# A nanobody against a DUF5675 family protein

A surface that mixes oily and charged side chains poses a double problem: a partner must cover the nonpolar groups while compensating any polar group it takes out of water. The site considered here, on a DUF5675 family protein from Flammeovirgaceae, is such a surface, with a largely nonpolar helix flanked by strands and polar loops.

Target sequence: MKVVLTRLVDNGKQTLGELNIYKDHIKVFSCKTLELPYLDNKQNVSCIPKGTYLVTKRNDGRSKFKYEHLHVLDVPERKYILFHIGNYKDDIQGCILVGSANFDINRDGLLDVTNSRVTFDAMMFALSDIDNFILQIV

Starting nanobody: QVQLQESGGGLVQAGGSLRLSCAASAALPSSTIMGWYRQAPGKERAAAAAAIGGEPIFAADSVKGRFTISRDNAKNTVYLQMNSLKPEDTAVYYCAALPRGYVSTLYWGQGTQVTVSS

Predicted starting complex, target first:
């Protein structure tokens, strides 16, 4: 299984991309992503660097997110980089939001919570059979 | 602990239809994600379709337009209507249930064989 986040546009205000999951070289899930712009991995203002990361499921009750989600591990100088349901005001740490729509968030500043929630649930179902995976950010 | 029981698998000719059923042994919250995985011979197991409540939330590109998922919450049962079946749909089909919350326990069925002959 391969999980690839392809960053398509970084306009200095946000980064738009696609997350693709492949099994046996076949795309089995796809969605849109939203991240902060890349600003040299700077805490609270940057998305994380391109590269390869281990991702694990997180549901330990210590998070403000009251549902199972994903934790991107071993990011240099960063902690608690997550995939979670879109609430952009909570994403100071460079987290990755998922959604089904390719909206220009810069105009209204928000993802549709319903679309983000449905997309996140579909992604988590598509990952139900694994405990962790390798994420490639390109 | 919840048990999932699949039924409705079998042998069918290409172009045919099957309806799979998956009954849960106990009520699951309506917020539970329920759906189907499939594993073709020599392939990785992959999600085919899923729903929350009565609403589909996911279908793999390979089955879109051909497979329809539905859920009867009163019967704790999820269905997969498979139409226009192709030989490449031959797989073991597994029911899966993913409750939402802090503690997510994935439940799996035993699987049911679907064989599509050309």
């Amino acid at each position: 299984m391969k999980v690839v986040l392809t960053r398509l546009v970084d306009n200095g205000k946000q980064t738009l991309g696609e997350l693709n999951i492949y099994k046996d070289h076949i795309k089995v899930f796809s969605c849109k992503t939203l991240e902060l712009p890349y600003l040299d991995n700077k805490q609270n203002v940057s998305c994380i660097p391109k590269g390869t990361y281990l991702v694990t499921k997180r549901n330990d009750g210590r998070s403000k997110f009251k549902y199972e989600h994903l934790h991107v591990l071993d990011v240099p100088e960063r902690k608690y980089i997550l995939f979670h349901i879109g609430n952009y005001k909570d994403d100071i740490q460079g987290c990755i939001l998922v959604g089904s729509a390719n909206f220009d968030i810069n105009r209204d500043g928000l993802l549709d919570v319903t679309n983000s929630r449905v997309t996140f649930d579909a992604m988590m179902f598509a990952l139900s059979d694994i405990d962790n995976f390798i994420l490639q950010i390109v | 602990q919840v048990q999932l029981q699949e039924s409705g698998g079998g042998l069918v000719q290409a172009g045919g239809s099957l309806r799979l059923s998956c009954a849960a042994s106990a009520a699951l919250p309506s917020s539970t994600i329920m759906g189907w995985y499939r594993q073709a011979p020599g392939k990785e197991r992959a999600a085919a379709a899923a729903a929350i409540g009565g609403e589909p939330i996911f279908a793999a590109d390979s089955v879109k337009g051909r497979f329809t998922i539905s859920r009867d919450n009163a019967k704790n049962t999820v269905y997969l209507q498979m139409n226009s079946l192709k030989p490449e749909d031959t797989a073991v089909y597994y029911c899966a249930a993913l409750p939402r919350g802090y503690v997510s326990t994935l439940y799996w069925g035993q699987g049911t064989q679907v064989t599509v002959s050309s």

All structures and outcomes here are computer predictions from a model's scoring of the interface, not measurements. Numbering is sequential along each chain and follows no antibody scheme. Each trial makes replacements in the template, meaning the best nanobody so far.

## Trial 1: A50M

Binder A50, in CDR2, rests against F125 of the target helix. Methionine here is predicted to weaken binding sharply, and the template stands. The model cannot place the variant reliably, so its contacts are unknown. A long side chain probably has no room where a methyl group already meets the ring.

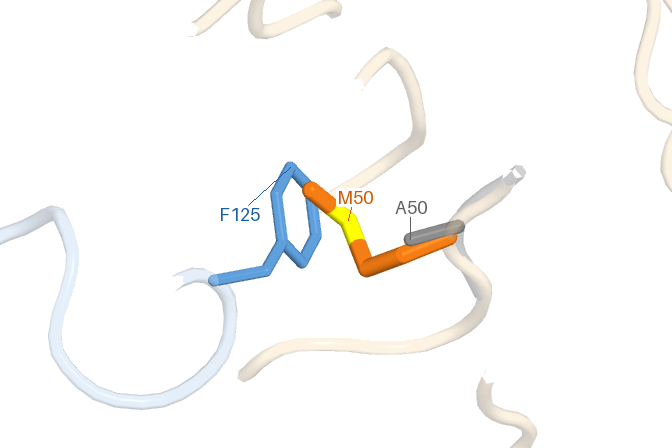
A50M overlaid on the template's pose near target F125, with the old side chain gray, the new one orange and target residues blue. The close-ups each come from a single predicted structure, whose polar contacts are dashed; some don't hold up in repeat predictions, and the text doesn't count them.

## Trial 2: I57T and S104N

In the binder, I57 of CDR2 covers target V118, D121 and A122, while S104 of CDR3 touches target E68. The double variant is far inferior by the score and is dropped. T57 reaches only V118. N104 hydrogen-bonds to target E68, but binder G101 loses its backbone bond to that residue. Reduced helix coverage and the lost bond are both plausible causes.

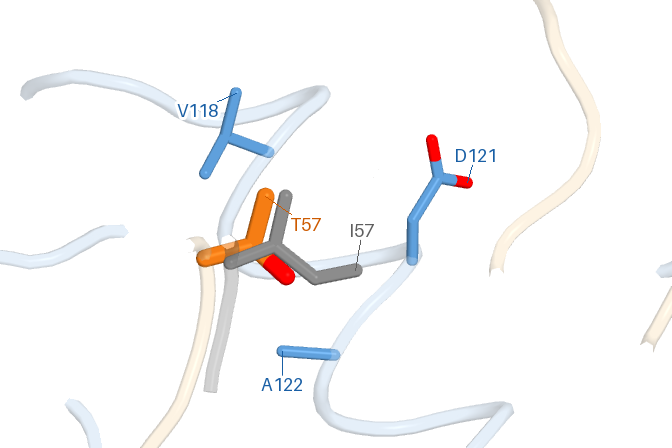
I57T beside target V118, D121 and A122.

## Trial 3: G35Y and Y102P

Binder G35, in CDR1, grazes target F125. Y102, in CDR3, lies against target G61 and K66 and makes a backbone hydrogen bond to target N59. With both replaced, the nanobody is much less likely to bind, by the model, and the template is kept. No dependable structure emerges. Tyrosine may crowd F125, or proline, which lacks an amide hydrogen and restricts the backbone, may distort CDR3.

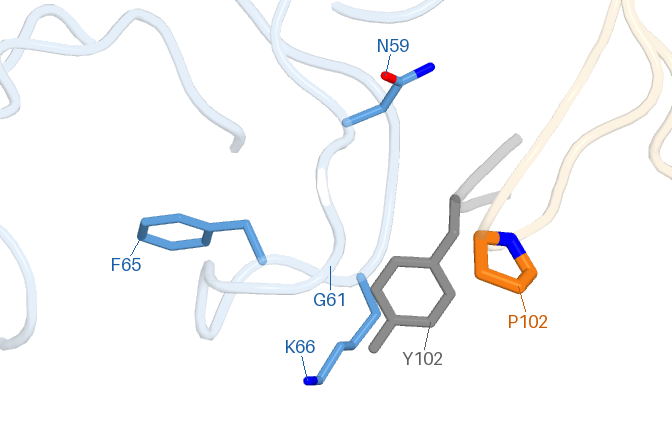
Y102P overlaid on the template's pose, with target N59, G61, F65 and K66.

## Trial 4: G35S

This time binder G35, at the edge of target F125, is replaced alone. Predicted binding is greatly reduced, so glycine stays. The complex is too uncertain to inspect, but if even serine is this costly, the position probably needs glycine's empty space or backbone freedom. That could also account for trial 3.

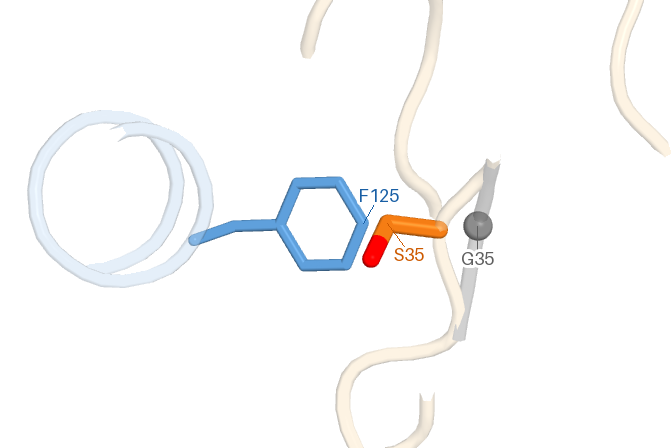
G35S overlaid on the template's pose near target F125.

## Trial 5: I33F and L98P

Binder I33 in CDR1 contacts target D121 and F125, and L98 in CDR3 meets target M124. The variant is expected to be a much weaker binder and is set aside. Its placement is unresolved. A rigid ring may fit the helix poorly, and proline may disturb the base of CDR3, but the effects cannot be separated.

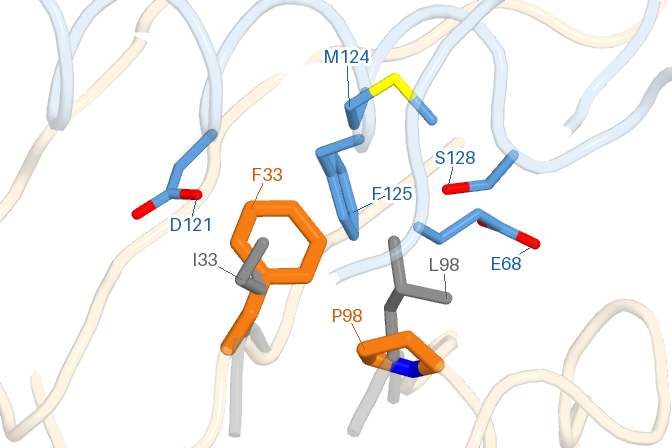
I33F and L98P overlaid on the template's pose, with target E68, D121, M124, F125 and S128.

## Trial 6: I33E and A50I

Binder I33 and A50 both border target F125, and I33 also touches target D121. Replacing them is predicted to weaken binding severely, leaving the template in place. With no trustworthy geometry, two explanations remain: glutamate would bring negative charge near D121, and isoleucine would add bulk at position 50, as methionine does.

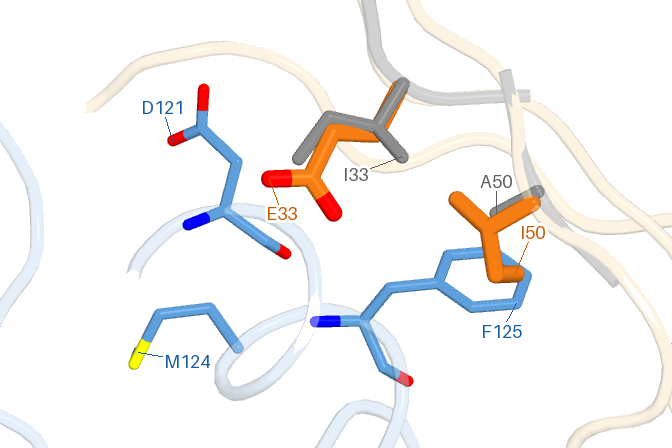
I33E and A50I overlaid on the template's pose, with target D121, M124 and F125.

## Trial 7: R100V and L106G

In the binder's CDR3, R100 forms a salt bridge with target D121, though it also lies near the positive target R117. L106 touches target S128. Predicted binding is reduced, and neither replacement is kept. V100 only brushes target Y67, G106 has no lasting contact, and binder G101 trades its bond to target E68 for one to N59. Losing the salt bridge is a likely cost, although glycine may also loosen the loop.

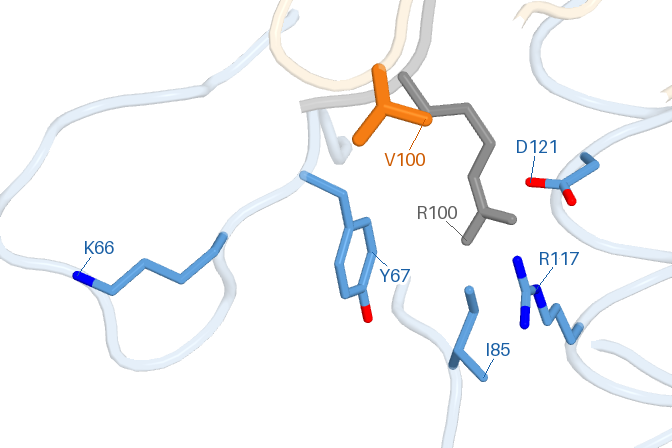
R100V with target K66, Y67, I85, R117 and D121.

## Trial 8: F58L and Y102R

Binder F58, in CDR2, sits against target F29 and A122, while Y102 lies along target G61 and K66. This variant is expected to be a stronger binder and becomes the template.

L58 contacts A122 and A126 on the target helix. R102 hydrogen-bonds to the backbone of target D60, S63 and F65, and its own backbone pairs with that of K66. Arginine's hydrogen-bond donors suit exposed carbonyls, perhaps offsetting the nearby positive charge of K66. Binder A46, A60 and D61 also gain contacts with target K23, V28 and K27, respectively. Either replacement, or both, may be responsible.

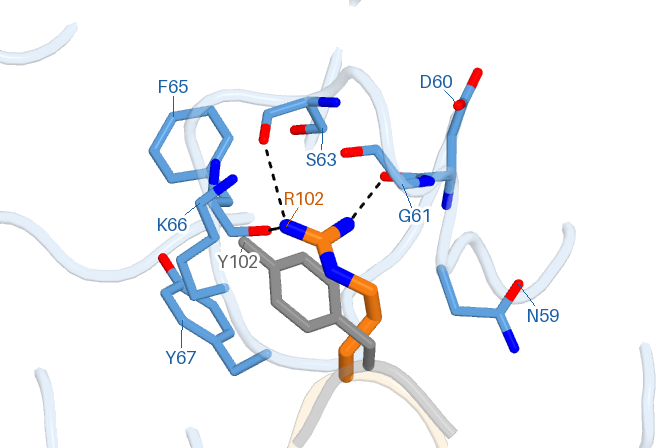
Y102R with target N59, D60, G61, S63, F65, K66 and Y67.

## Trial 9: P99R

Binder P99, in CDR3, makes no persistent contact with the target. Predicted binding is improved with arginine, and R99 joins L58 and R102 in the template. The new side chain makes no persistent contact either. Its neighbor R100 now reaches target F120, while binder R102 loses its bond to target S63. Removing proline may let the loop settle differently, but the contacts do not clearly explain the gain.

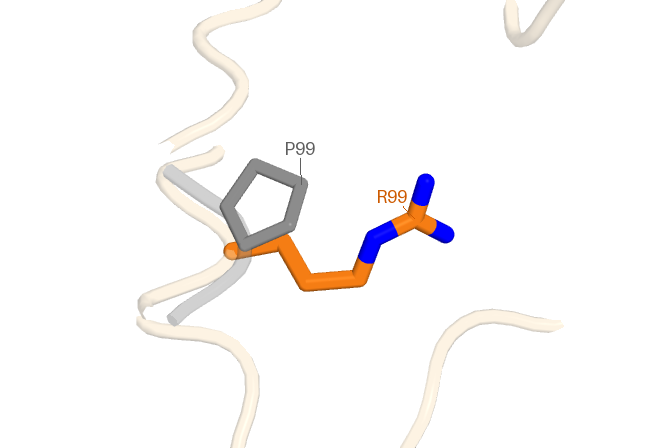
P99R, with no target residue close enough to be drawn.

## Trial 10: G35N and R100Y

Binder G35 adjoins target F125. R100 now touches target F120 and M124, bonds to the E68 backbone and keeps its salt bridge with D121. The variant is far less likely to bind, by the model, and is discarded. No credible complex is found. Tyrosine cannot form the salt bridge, but given trial 4, a side chain at position 35 might alone explain the loss.

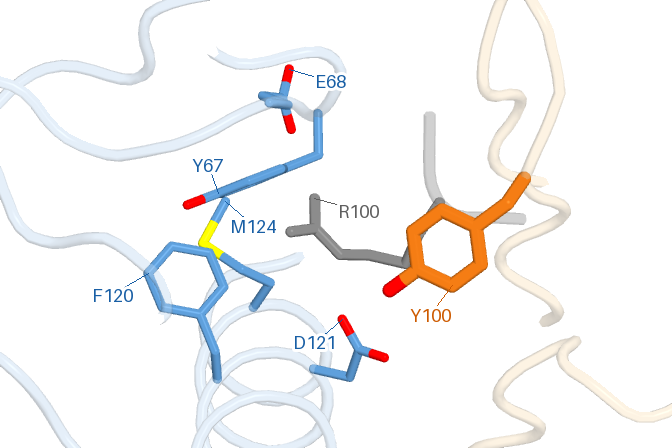
R100Y overlaid on the template's pose, with target Y67, E68, F120, D121 and M124.

## Trial 11: V103F

Binder V103, in CDR3, leans on target N59. With phenylalanine, predicted binding is essentially unchanged, and valine is retained. F103 touches the same residue, so the larger ring apparently finds no further surface to cover.

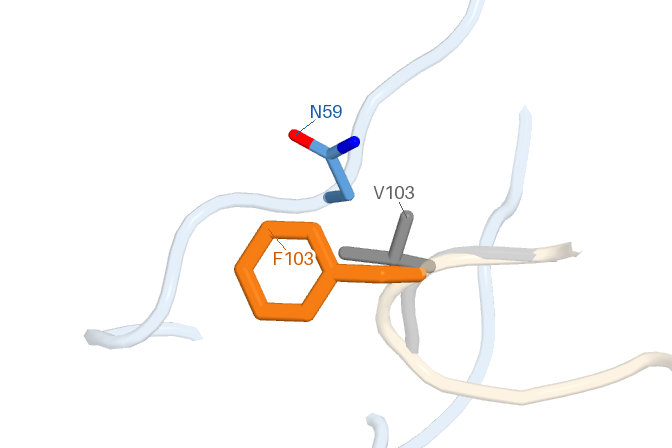
V103F beside target N59.

## Trial 12: L106A

Binder L106 meets target S128, just past the helix. Shortening it to alanine leaves the nanobody about as likely to bind, by the model, and the template stands. A106 loses the contact, while binder W108 picks up S128 and S104 touches target E68. Leucine thus seems dispensable, which points toward R100V in trial 7, though glycine and alanine are not equivalent.

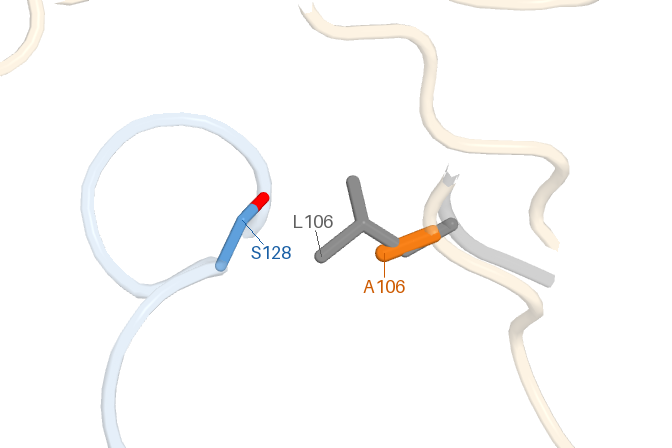
L106A beside target S128.

## Trial 13: G101L and R102N

Binder G101 and R102 pair backbone to backbone with target E68 and K66, respectively. R102 also touches target G61 and bonds to the N59 backbone. The double replacement is predicted to weaken binding greatly and is not adopted. The model offers no reliable arrangement. Leucine may disfavor a bend that glycine allows, and asparagine lacks arginine's reach and charge.

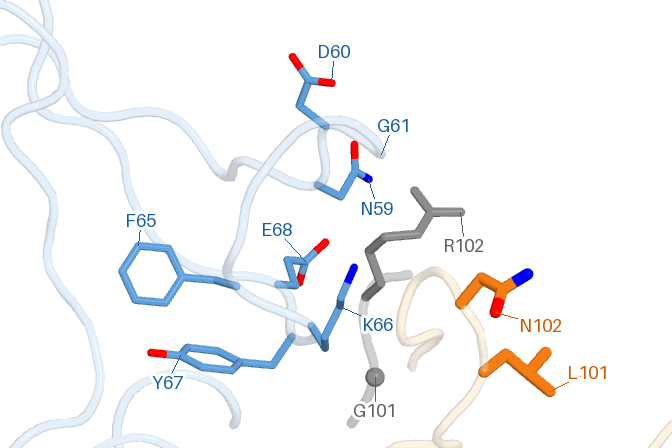
G101L and R102N overlaid on the template's pose, with target N59, D60, G61, F65, K66, Y67 and E68.

## Trial 14: L58D and V103F

Binder L58 covers target A122 and A126, and V103 touches target N59. The variant is inferior by the score, so the template is kept. D58 lies against target F29 and A122, F103 still meets N59, and binder S62 loses target I26. Because V103F alone is neutral, aspartate is the likely cause, presumably because its charge is poorly solvated among nonpolar neighbors.

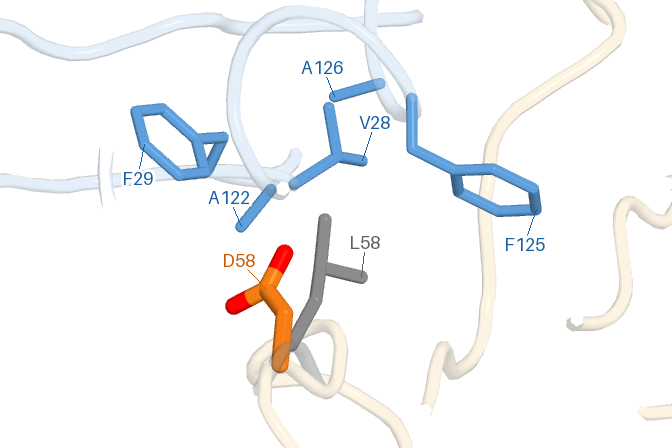
L58D with target V28, F29, A122, F125 and A126.

## Trial 15: L98M

Binder L98 contacts target M124 and F125. Methionine is predicted to leave binding about the same, and leucine remains. M98 keeps both contacts and also reaches target S128. Either flexible, nonpolar side chain seems adequate here.

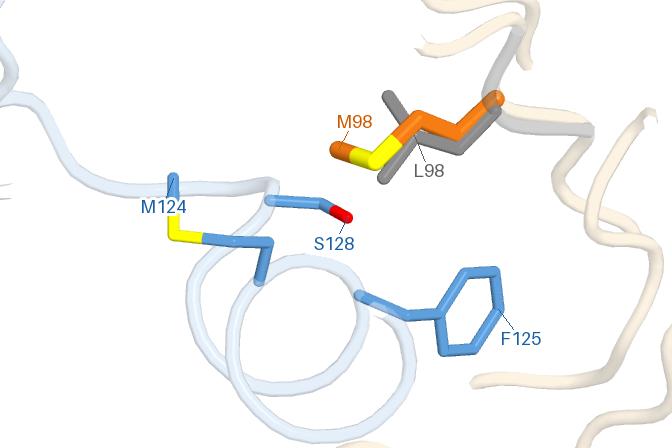
L98M with target M124, F125 and S128.

## The resulting design

The best design is the template from trial 9, carrying F58L, P99R and Y102R. It is expected to be a much stronger binder than the starting nanobody, and its interface is modelled with confidence.

Final nanobody: QVQLQESGGGLVQAGGSLRLSCAASAALPSSTIMGWYRQAPGKERAAAAAAIGGEPILAADSVKGRFTISRDNAKNTVYLQMNSLKPEDTAVYYCAALRRGRVSTLYWGQGTQVTVSS

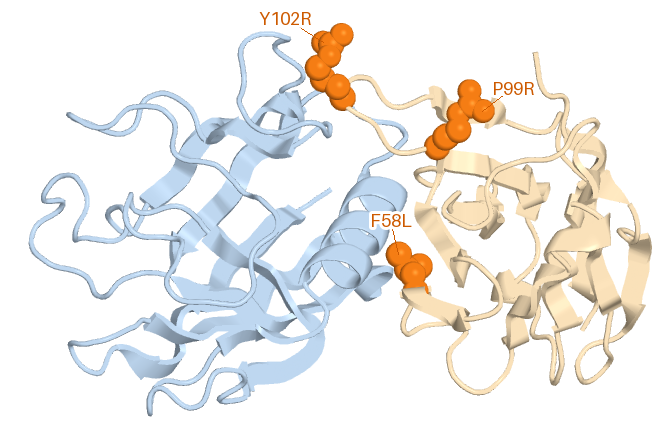
The final complex, with the target pale blue, the binder pale orange and side chains that differ from the start as orange spheres.

## What the target asks of a binder

The predictions favor a close, mostly nonpolar fit around target F125, supplied by binder I33, Y37, A47, A50, A96 and L98. Y37, never varied, also hydrogen-bonds to the target backbone there. Binder position 35 appears to need glycine, and position 50 a small side chain. Along the helix, the favored design has nonpolar residues at binder 57 and 58, facing target V118, A122 and A126.

On the polar flank, the predictions favor arginine at binder 100, opposite target D121, and a CDR3 whose G101 and R102 pair with the backbone of target E68 and K66. Arginine outperforms proline at binder 99 without steady contact. Binder positions 103 and 106 tolerate some change in size, and 98 accepts methionine.

The changes to avoid, by the model, are added bulk beside target F125, a negative charge at binder 58 and, less certainly, loss of the D121 salt bridge or the backbone pairing.